Nanobody design against a nickel-type superoxide dismutase maturation protease

The target was the nickel-type superoxide dismutase maturation protease of a Candidatus Saccharibacteria bacterium, or possibly one domain of it. The binding site lay mostly on loops, with hydrophobic residues flanked by charged ones.

Target sequence: MKKMLYIRRVVGKSMWPILDPEQVVLVMRKRRYREEDVVVILHDGKEKIKRIREEHRGRFDMRGDNPARSTDSRHFGLIEKSDIIGKVIWPRV

Starting binder, a 115-residue nanobody: EVQLVESGGGLVQTGDSLRLSCAASGSISNFTLLAWFRQAPGKQRELVARVFSDGTISYADFAKVRFTISRDTAKQTVYLQMSSLRPEDTAVYYCAVFLSGRMYWGQGTQVTVSS

Predicted complex (target, then binder):
């Protein structure tokens, strides 16, 4: 079954102060993702929340909004679209 | 390019009120977050209050009762009304805006609360 809508809880401070630790977010799977979308990705067997900084030929440069507390594409490189679970659609960020 | 300028800081007595202002020199109409932070000597910078683009406001626990964040969208100005000030509120207060994937910071304004 292909789920389109998910509830997730923020873990860690990589998006702080835009999203708080333990904050609940609503996540929707999209056919396309754009720059500035906040997305949930699957990386290293774990779900992570990041903002898309840039797209490069179907691959995405991911960044936490809190650079000092974020492990992101500066560390692990670009993320494939297939590893994006969905876009945070609530709260509006 | 966005520049933020804080004003309204100064030396006050315990129990006084003070209103801080933060004016933006570039457009911030597409902001995600406007916020006040503070940093006391020898401590980490901490969030005081924030307002999101949808109007949602939240405060740090120490600020919930005594401080009020507000904004004037026409003037691109954000305010922090501080009341019942205490010596532990002594800090440099910084205005910040998250815009286009990036946090912009003002230079800070000193607030000193004497006993």
């Amino acid at each position: 079954m292909k789920k389109m809508l998910y509830i997730r809880r923020v873990v860690g401070k990589s998006m702080w102060p835009i999203l708080d630790p333990e904050q609940v977010v609503l996540v929707m799977r999209k056919r396309r993702y754009r720059e500035e979308d906040v997305v949930v990705i699957l990386h290293d067997g774990k779900e992570k929340i990041k903002r898309i900084r840039e797209e490069h030929r179907g691959r995405f440069d991911m960044r936490g909004d809190n650079p000092a507390r974020s492990t992101d594409s500066r560390h692990f490189g670009l993320i494939e679209k297939s590893d994006i679970i969905g876009k945070v659609i609530w709260p509006r960020v | 390019e966005v520049q933020l300028v804080e004003s309204g800081g100064g030396l006050v007595q315990t129990g006084d009120s003070l209103r801080l202002s933060c004016a933006a020199s570039g457009s911030i109409s597409n902001f995600t977050l406007l916020a006040w932070f503070r940093q006391a000597p020898g401590k980490q910078r901490e969030l005081v209050a924030r307002v999101f683009s949808d109007g949602t406001i939240s405060y740090a626990d120490f600020a919930k009762v005594r401080f009020t964040i507000s904004r004037d969208t026409a003037k691109q100005t954000v305010y922090l009304q501080m009341s019942s000030l205490r010596p532990e509120d002594t800090a440099v207060y910084y205005c910040a805006v998250f815009l286009s994937g990036r946090m912009y910071w003002g230079q800070g304004t000193q607030v000193t609360v004497s006993s």

All structures and binding effects described here were computed, and none was measured. Numbering runs sequentially along each chain and follows no antibody scheme.

The site comprised target Trp16, Pro17, Ile18, Asp20, Asp65, Arg92 and Val93 in loops, with Glu36 and Arg51 in strands. The starting binder met it with all three complementarity-determining loops (CDRs): Thr32 and Leu33 in CDR1, Arg50 and Phe52 in CDR2, and Phe98, Gly101 and Met103 in CDR3. Its framework contributed Phe37 and Leu47. Each design was made from, and compared with, the best one so far, called the current lead.

Design 1. When arginine was introduced in place of Ser100 in CDR3, the predicted complex was tighter. Serine had only grazed target Glu36, and arginine did the same, so no new contact explained the gain. A positive charge near that glutamate may have added some longer-range attraction. Arg100 was carried forward.

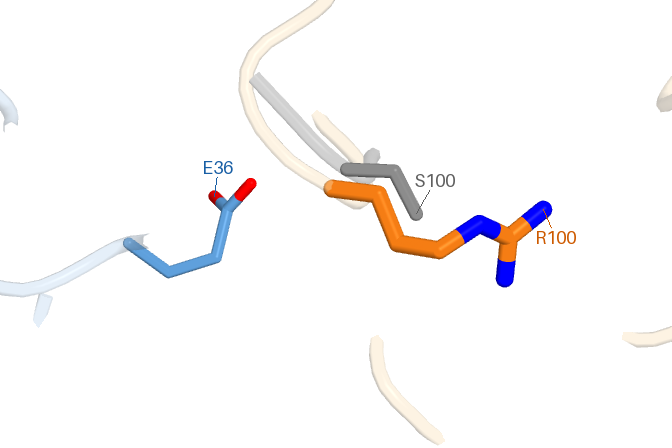
Arginine (orange) in place of binder Ser100 (gray), with target Glu36 (blue). Each close-up shows one of several predicted models, with close polar atoms joined by dashes; some don't hold up in repeat predictions, and the text doesn't count them.

Design 2. Histidine in place of Gly101 in CDR3 was a predicted loss for binding. Glycine had hydrogen-bonded to target Glu36 through its backbone. Histidine also bonded to Glu36 and lay against both it and target Arg53, but the added contact apparently did not repay the cost of fitting a ring into the loop.

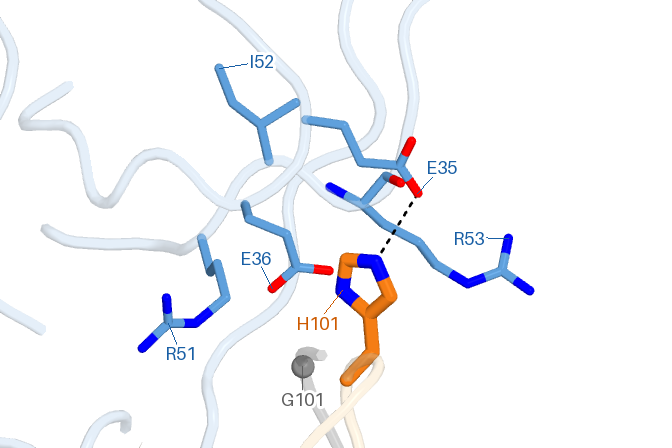
Histidine in place of Gly101, with target Glu35, Glu36, Arg51 and Arg53.

Design 3. With tyrosine in place of Phe98 in CDR3, the complex was predicted to be much less stable. Phenylalanine had rested against target Ile18, Arg51 and Asp65, whereas the variant could not be placed reliably on the target. Tyrosine adds only a hydroxyl, which suggested little tolerance for bulk or polarity at the ring's tip.

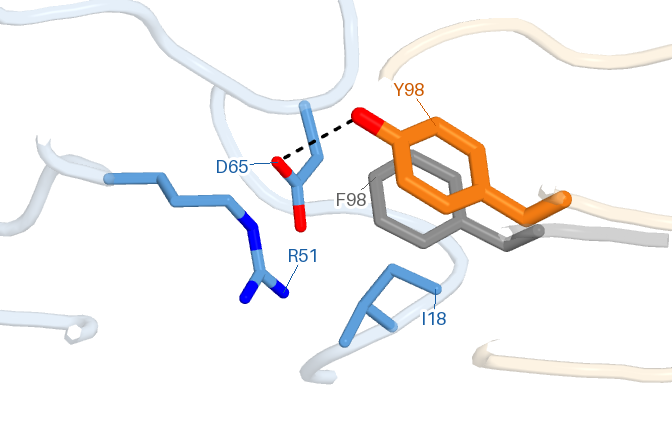
Tyrosine in place of Phe98, with target Ile18, Arg51 and Asp65.

Design 4. For the variant with leucine in place of Phe98, binding was expected to fall far below that of the current lead. No dependable binding arrangement emerged. Leucine is hydrophobic but smaller and branched, so the surface formed by target Ile18, Arg51 and Asp65 probably needed the reach and flat face of the ring.

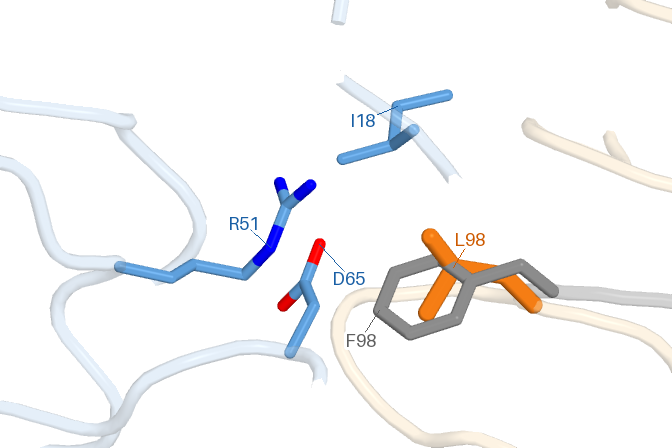
Leucine in place of Phe98, with target Ile18, Arg51 and Asp65.

Design 5. Once aspartate was introduced in place of Gly101, the nanobody became a much weaker binder in the prediction. Its position on the target was left uncertain. The mutation put a negative charge where the backbone had bonded to target Glu36, making repulsion between the carboxylates a plausible addition to the cost of losing glycine.

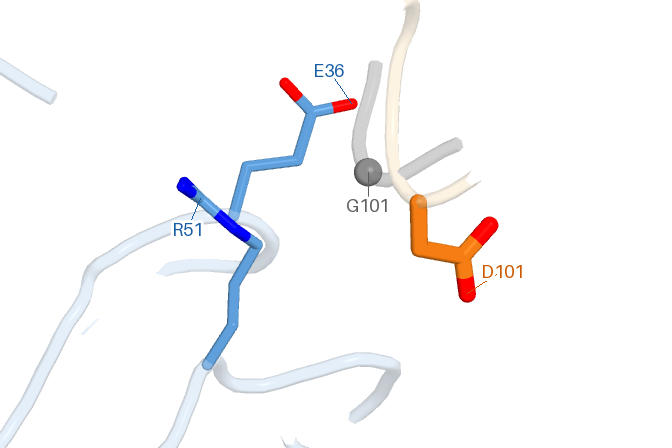
Aspartate in place of Gly101, with target Glu36 and Arg51.

Design 6. When serine was introduced in place of Asp54 in CDR2, the modelled complex was tighter. Neither residue touched the target consistently, so the contacts did not explain the result. Removing a negative charge may have altered the overall electrostatics or the loop's preferred shape. Ser54 joined Arg100 in the current lead.

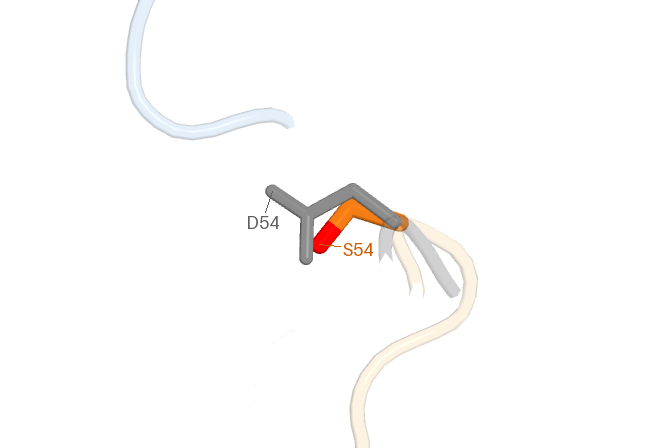
Serine in place of Asp54, with no target residue close enough to be drawn.

Design 7. Histidine in place of Gly101, now alongside Ser54, was again a loss for predicted binding. In exchange for glycine's backbone bond, histidine hydrogen-bonded to target Glu36 and pressed against Glu36, Arg51 and Arg53. Elsewhere, binder Leu47 lost contact with target Trp16, suggesting that making room for the ring shifted the nanobody.

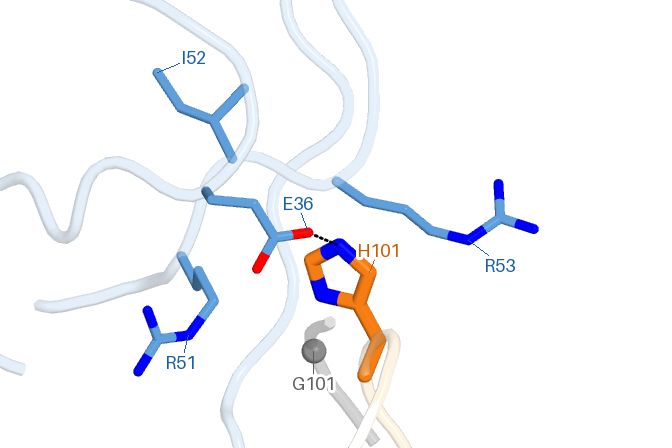
Histidine in place of Gly101, with target Glu36, Arg51, Ile52 and Arg53.

Design 8. With asparagine in place of Thr32 in CDR1, the computed complex was less stable. Threonine had sat against target Ile18 and Val93, while asparagine only brushed those residues and Arg51. Its polar amide, lacking threonine's methyl group, was probably a poorer match for the aliphatic side chains.

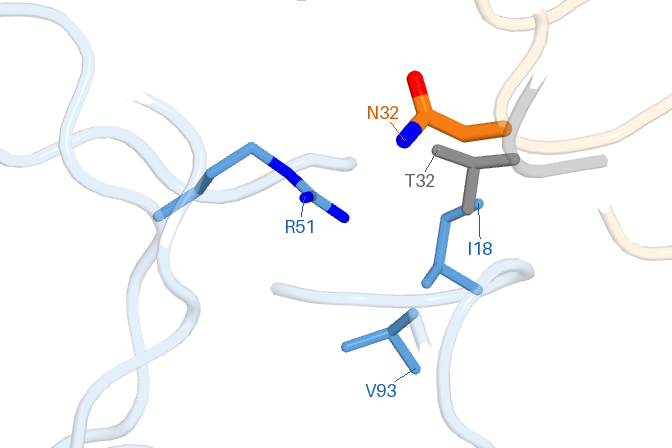
Asparagine in place of Thr32, with target Ile18, Arg51 and Val93.

Design 9. For arginine in place of Leu33 in CDR1, binding was expected to drop sharply relative to the current lead. Leucine had covered target Pro17 and Ile18, and the variant found no well-defined place on the target. A long, charged side chain was probably costly to bury against this nonpolar patch.

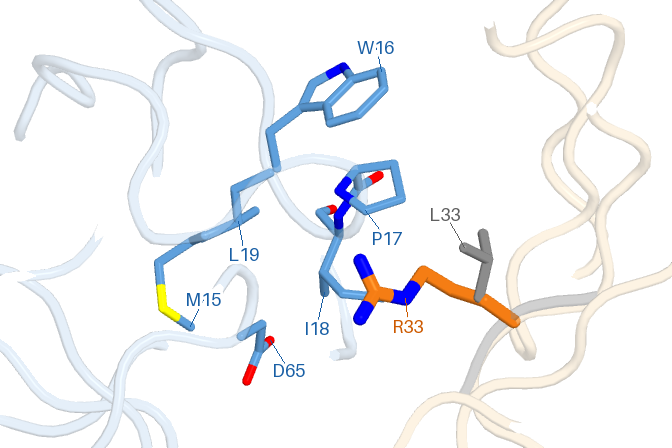
Arginine in place of Leu33, overlaid on the earlier design's pose, with target Trp16, Pro17, Ile18 and Asp65.

Design 10. Once lysine was introduced in place of Arg100, the nanobody was predicted to bind about as tightly as before. Lysine made the same glancing contact with target Glu36, consistent with positive charge mattering more here than the particular group carrying it. The current lead kept Arg100.

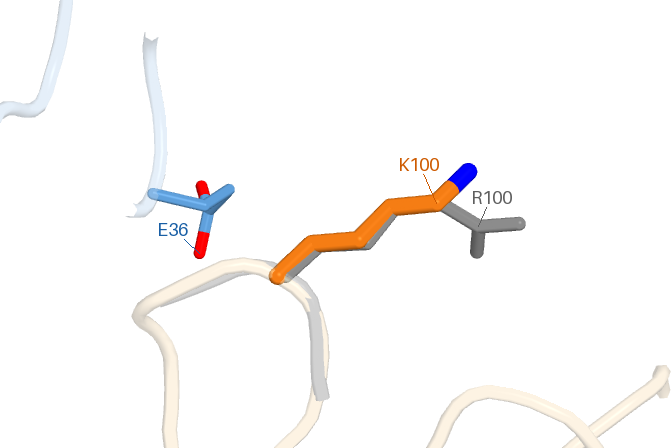
Lysine in place of Arg100, with target Glu36.

Design 11. When tyrosine was introduced in place of Arg50 in CDR2, the predicted complex was far weaker. Arginine had formed a salt bridge with target Asp20 and a hydrogen bond to the backbone of target Pro17. The variant had no trustworthy bound orientation, plausibly because a neutral, rigid ring could not reproduce that pairing.

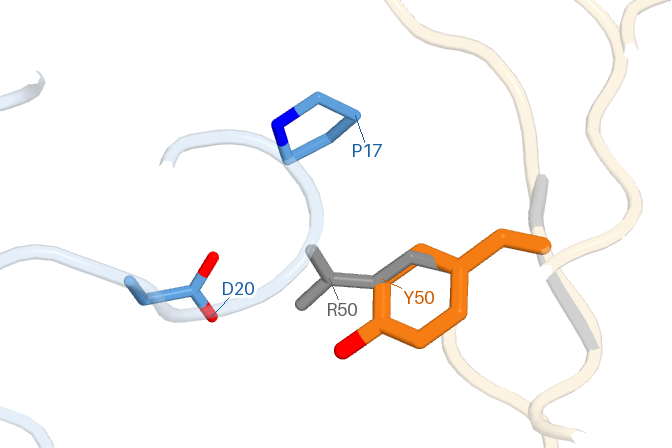
Tyrosine in place of Arg50, overlaid on the earlier design's pose, with target Pro17 and Asp20.

Design 12. Glutamate in place of Phe52 in CDR2 amounted to a large loss for computed binding. Phenylalanine had leaned on target Ile18, whereas glutamate made no lasting contact. Binder Thr32 also lost Ile18, and a new backbone hydrogen bond from binder Phe31 to target Arg92 did not compensate. Stripping hydrophobic cover from Ile18 was the likely cost.

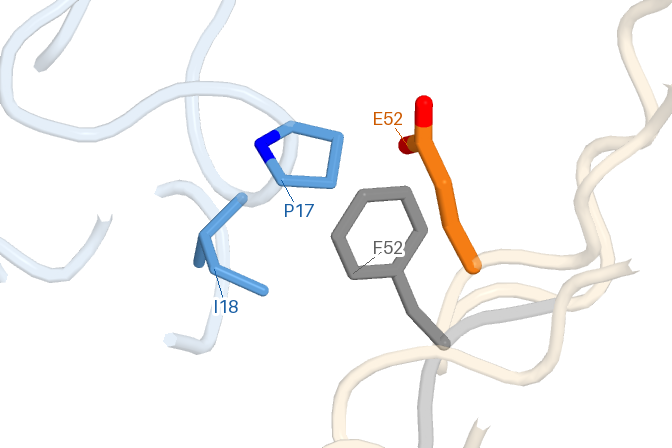
Glutamate in place of Phe52, with target Pro17 and Ile18.

Design 13. With proline in place of Arg100, the complex was predicted to be far less stable. Proline made fuller contact with target Glu36, while binder Phe98 gained target Pro17 and binder Met103 gained target Pro67. However, Phe98 left target Asp65, and binder Thr32 left target Ile18 and Val93. Besides removing the charge, proline's constrained backbone probably reshaped CDR3 and unsettled the wider interface.

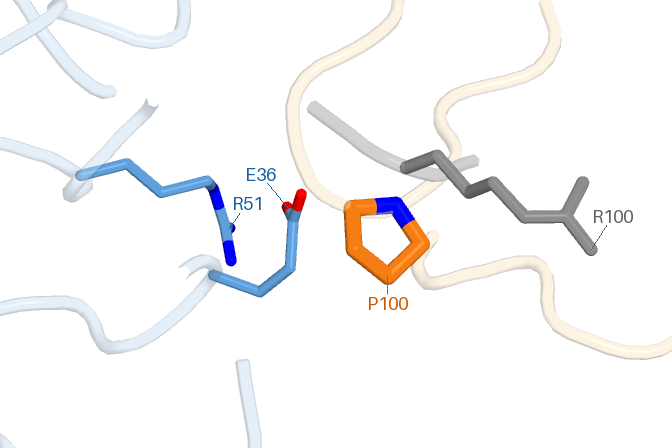
Proline in place of Arg100, with target Glu36 and Arg51.

Design 14. For proline in place of Ser53 in CDR2, binding was expected to decrease relative to the current lead. Proline settled against target Arg92, which serine had scarcely reached, but neighbouring binder Phe52 came away from target Ile18. The stiffened loop seemed to have traded a valuable hydrophobic contact for a peripheral one.

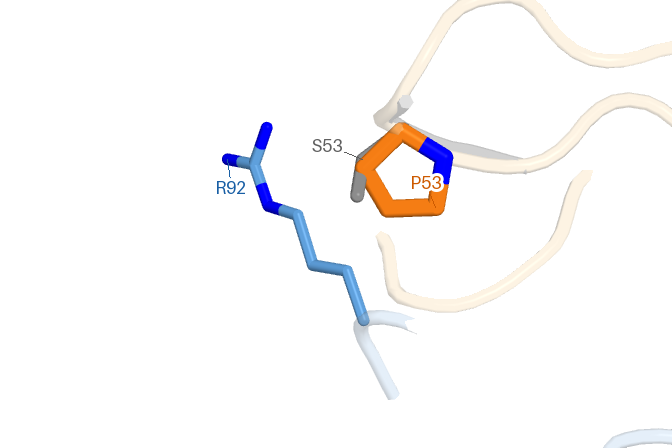
Proline in place of Ser53, with target Arg92.

Design 15. Once lysine was introduced in place of Gly101, the nanobody became a far weaker predicted binder. Lysine formed a salt bridge with target Glu35, lay along Glu36 and hydrogen-bonded to the backbone of Arg53, but glycine's backbone bond to Glu36 was gone. Since histidine and aspartate had also fared poorly, glycine's small size or backbone freedom probably mattered more than charge.

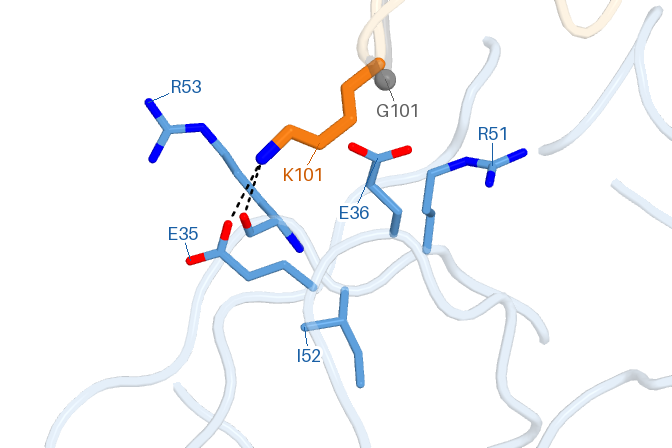
Lysine in place of Gly101, with target Glu35, Glu36, Arg51 and Arg53.

Design 16. When aspartate was introduced in place of Leu33, the modelled complex was much weaker. No reliable arrangement replaced the one in which leucine had met target Pro17 and Ile18. Charges of both signs, on long and short side chains, had now been costly here, pointing to a need for a hydrophobic residue.

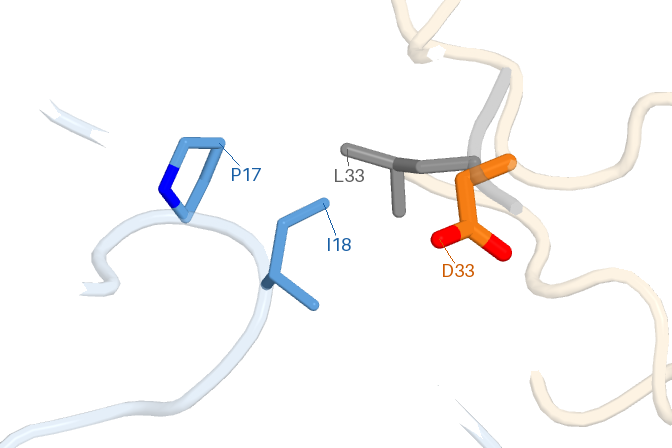
Aspartate in place of Leu33, overlaid on the earlier design's pose, with target Pro17 and Ile18.

Design 17. Tyrosine in place of Phe98, this time with Ser54 present, was a large predicted loss for binding. Tyrosine stayed against target Ile18 and Asp65 and hydrogen-bonded to the side chain and backbone of Asp65. Yet it lacked phenylalanine's contact with target Arg51, binder Thr32 lost target Val93, and binder Leu47 lost target Trp16. Satisfying the hydroxyl may have pulled the rest of the interface out of register.

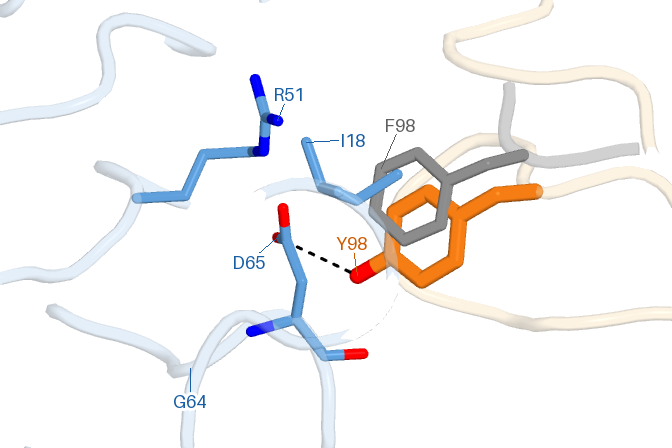
Tyrosine in place of Phe98, with target Ile18, Arg51, Gly64 and Asp65.

Design 18. With tyrosine in place of Thr32, the computed complex was much less stable. Tyrosine retained the contacts with target Ile18 and Val93 and reached Arg92 as well, but binder Phe52 lost its hold on Ile18. The large ring probably crowded a surface that CDR1 and CDR2 had to share.

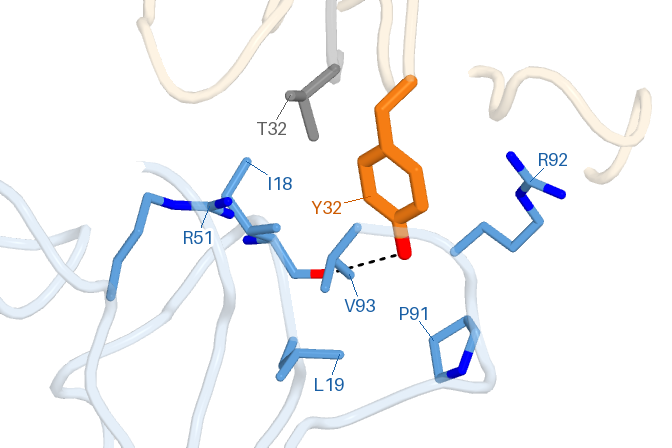
Tyrosine in place of Thr32, with target Ile18, Arg51, Arg92 and Val93.

Design 19. For valine in place of Thr32, binding was expected to increase relative to the current lead. Valine nestled against target Ile18 and Val93, just as threonine had. It has nearly the same branched shape, with a methyl replacing the hydroxyl, and so probably matched these nonpolar partners better without crowding its neighbours. Val32 was kept.

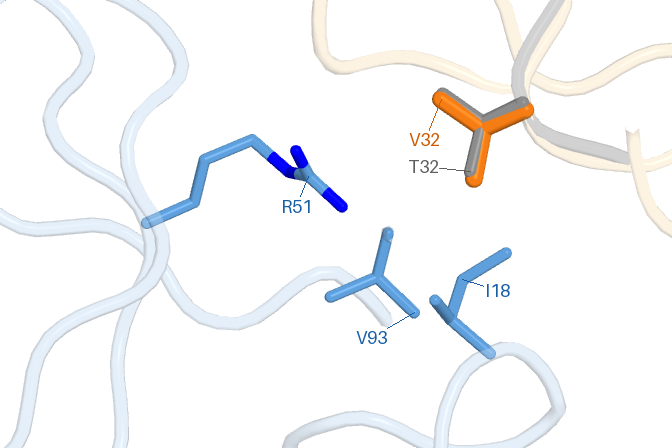
Valine in place of Thr32, with target Ile18, Arg51 and Val93.

Design 19 was the best overall, combining valine in place of Thr32, serine in place of Asp54 and arginine in place of Ser100. It was predicted to bind far better than the starting nanobody, and its interface was modelled with confidence.

Final binder sequence: EVQLVESGGGLVQTGDSLRLSCAASGSISNFVLLAWFRQAPGKQRELVARVFSSGTISYADFAKVRFTISRDTAKQTVYLQMSSLRPEDTAVYYCAVFLRGRMYWGQGTQVTVSS

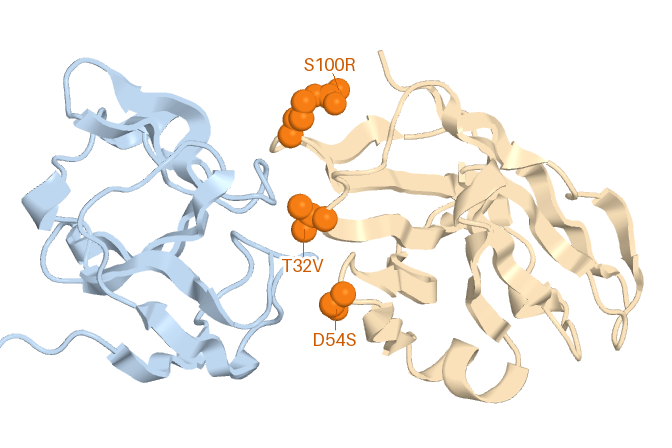
The whole final complex, with the target in pale blue, the binder in pale orange and the side chains of Val32, Ser54 and Arg100 as orange spheres.

The predictions favoured a binder that gave the target's Trp16, Pro17 and Ile18 close hydrophobic cover. Binder Leu33, Phe52 and Phe98 converged on Ile18, joined by position 32, where a small, branched, nonpolar side chain did best. Position 98 preferred phenylalanine to both leucine and tyrosine. Binder Phe37 and Leu47 lay against target Trp16, and binder Met103 against target Pro17, but these positions were never varied.

Around that patch, the predictions favoured arginine at binder position 50 to pair with target Asp20, and glycine at 101 for its backbone bond to target Glu36. Arginine and lysine served about equally at 100, and serine was preferred to aspartate at 54. They disfavoured charge at 33, an acid at 52, an amide or bulky ring at 32, proline at 53 or 100, and every side chain tried at 101. Mutations that gained new contacts while displacing existing ones consistently weakened predicted binding.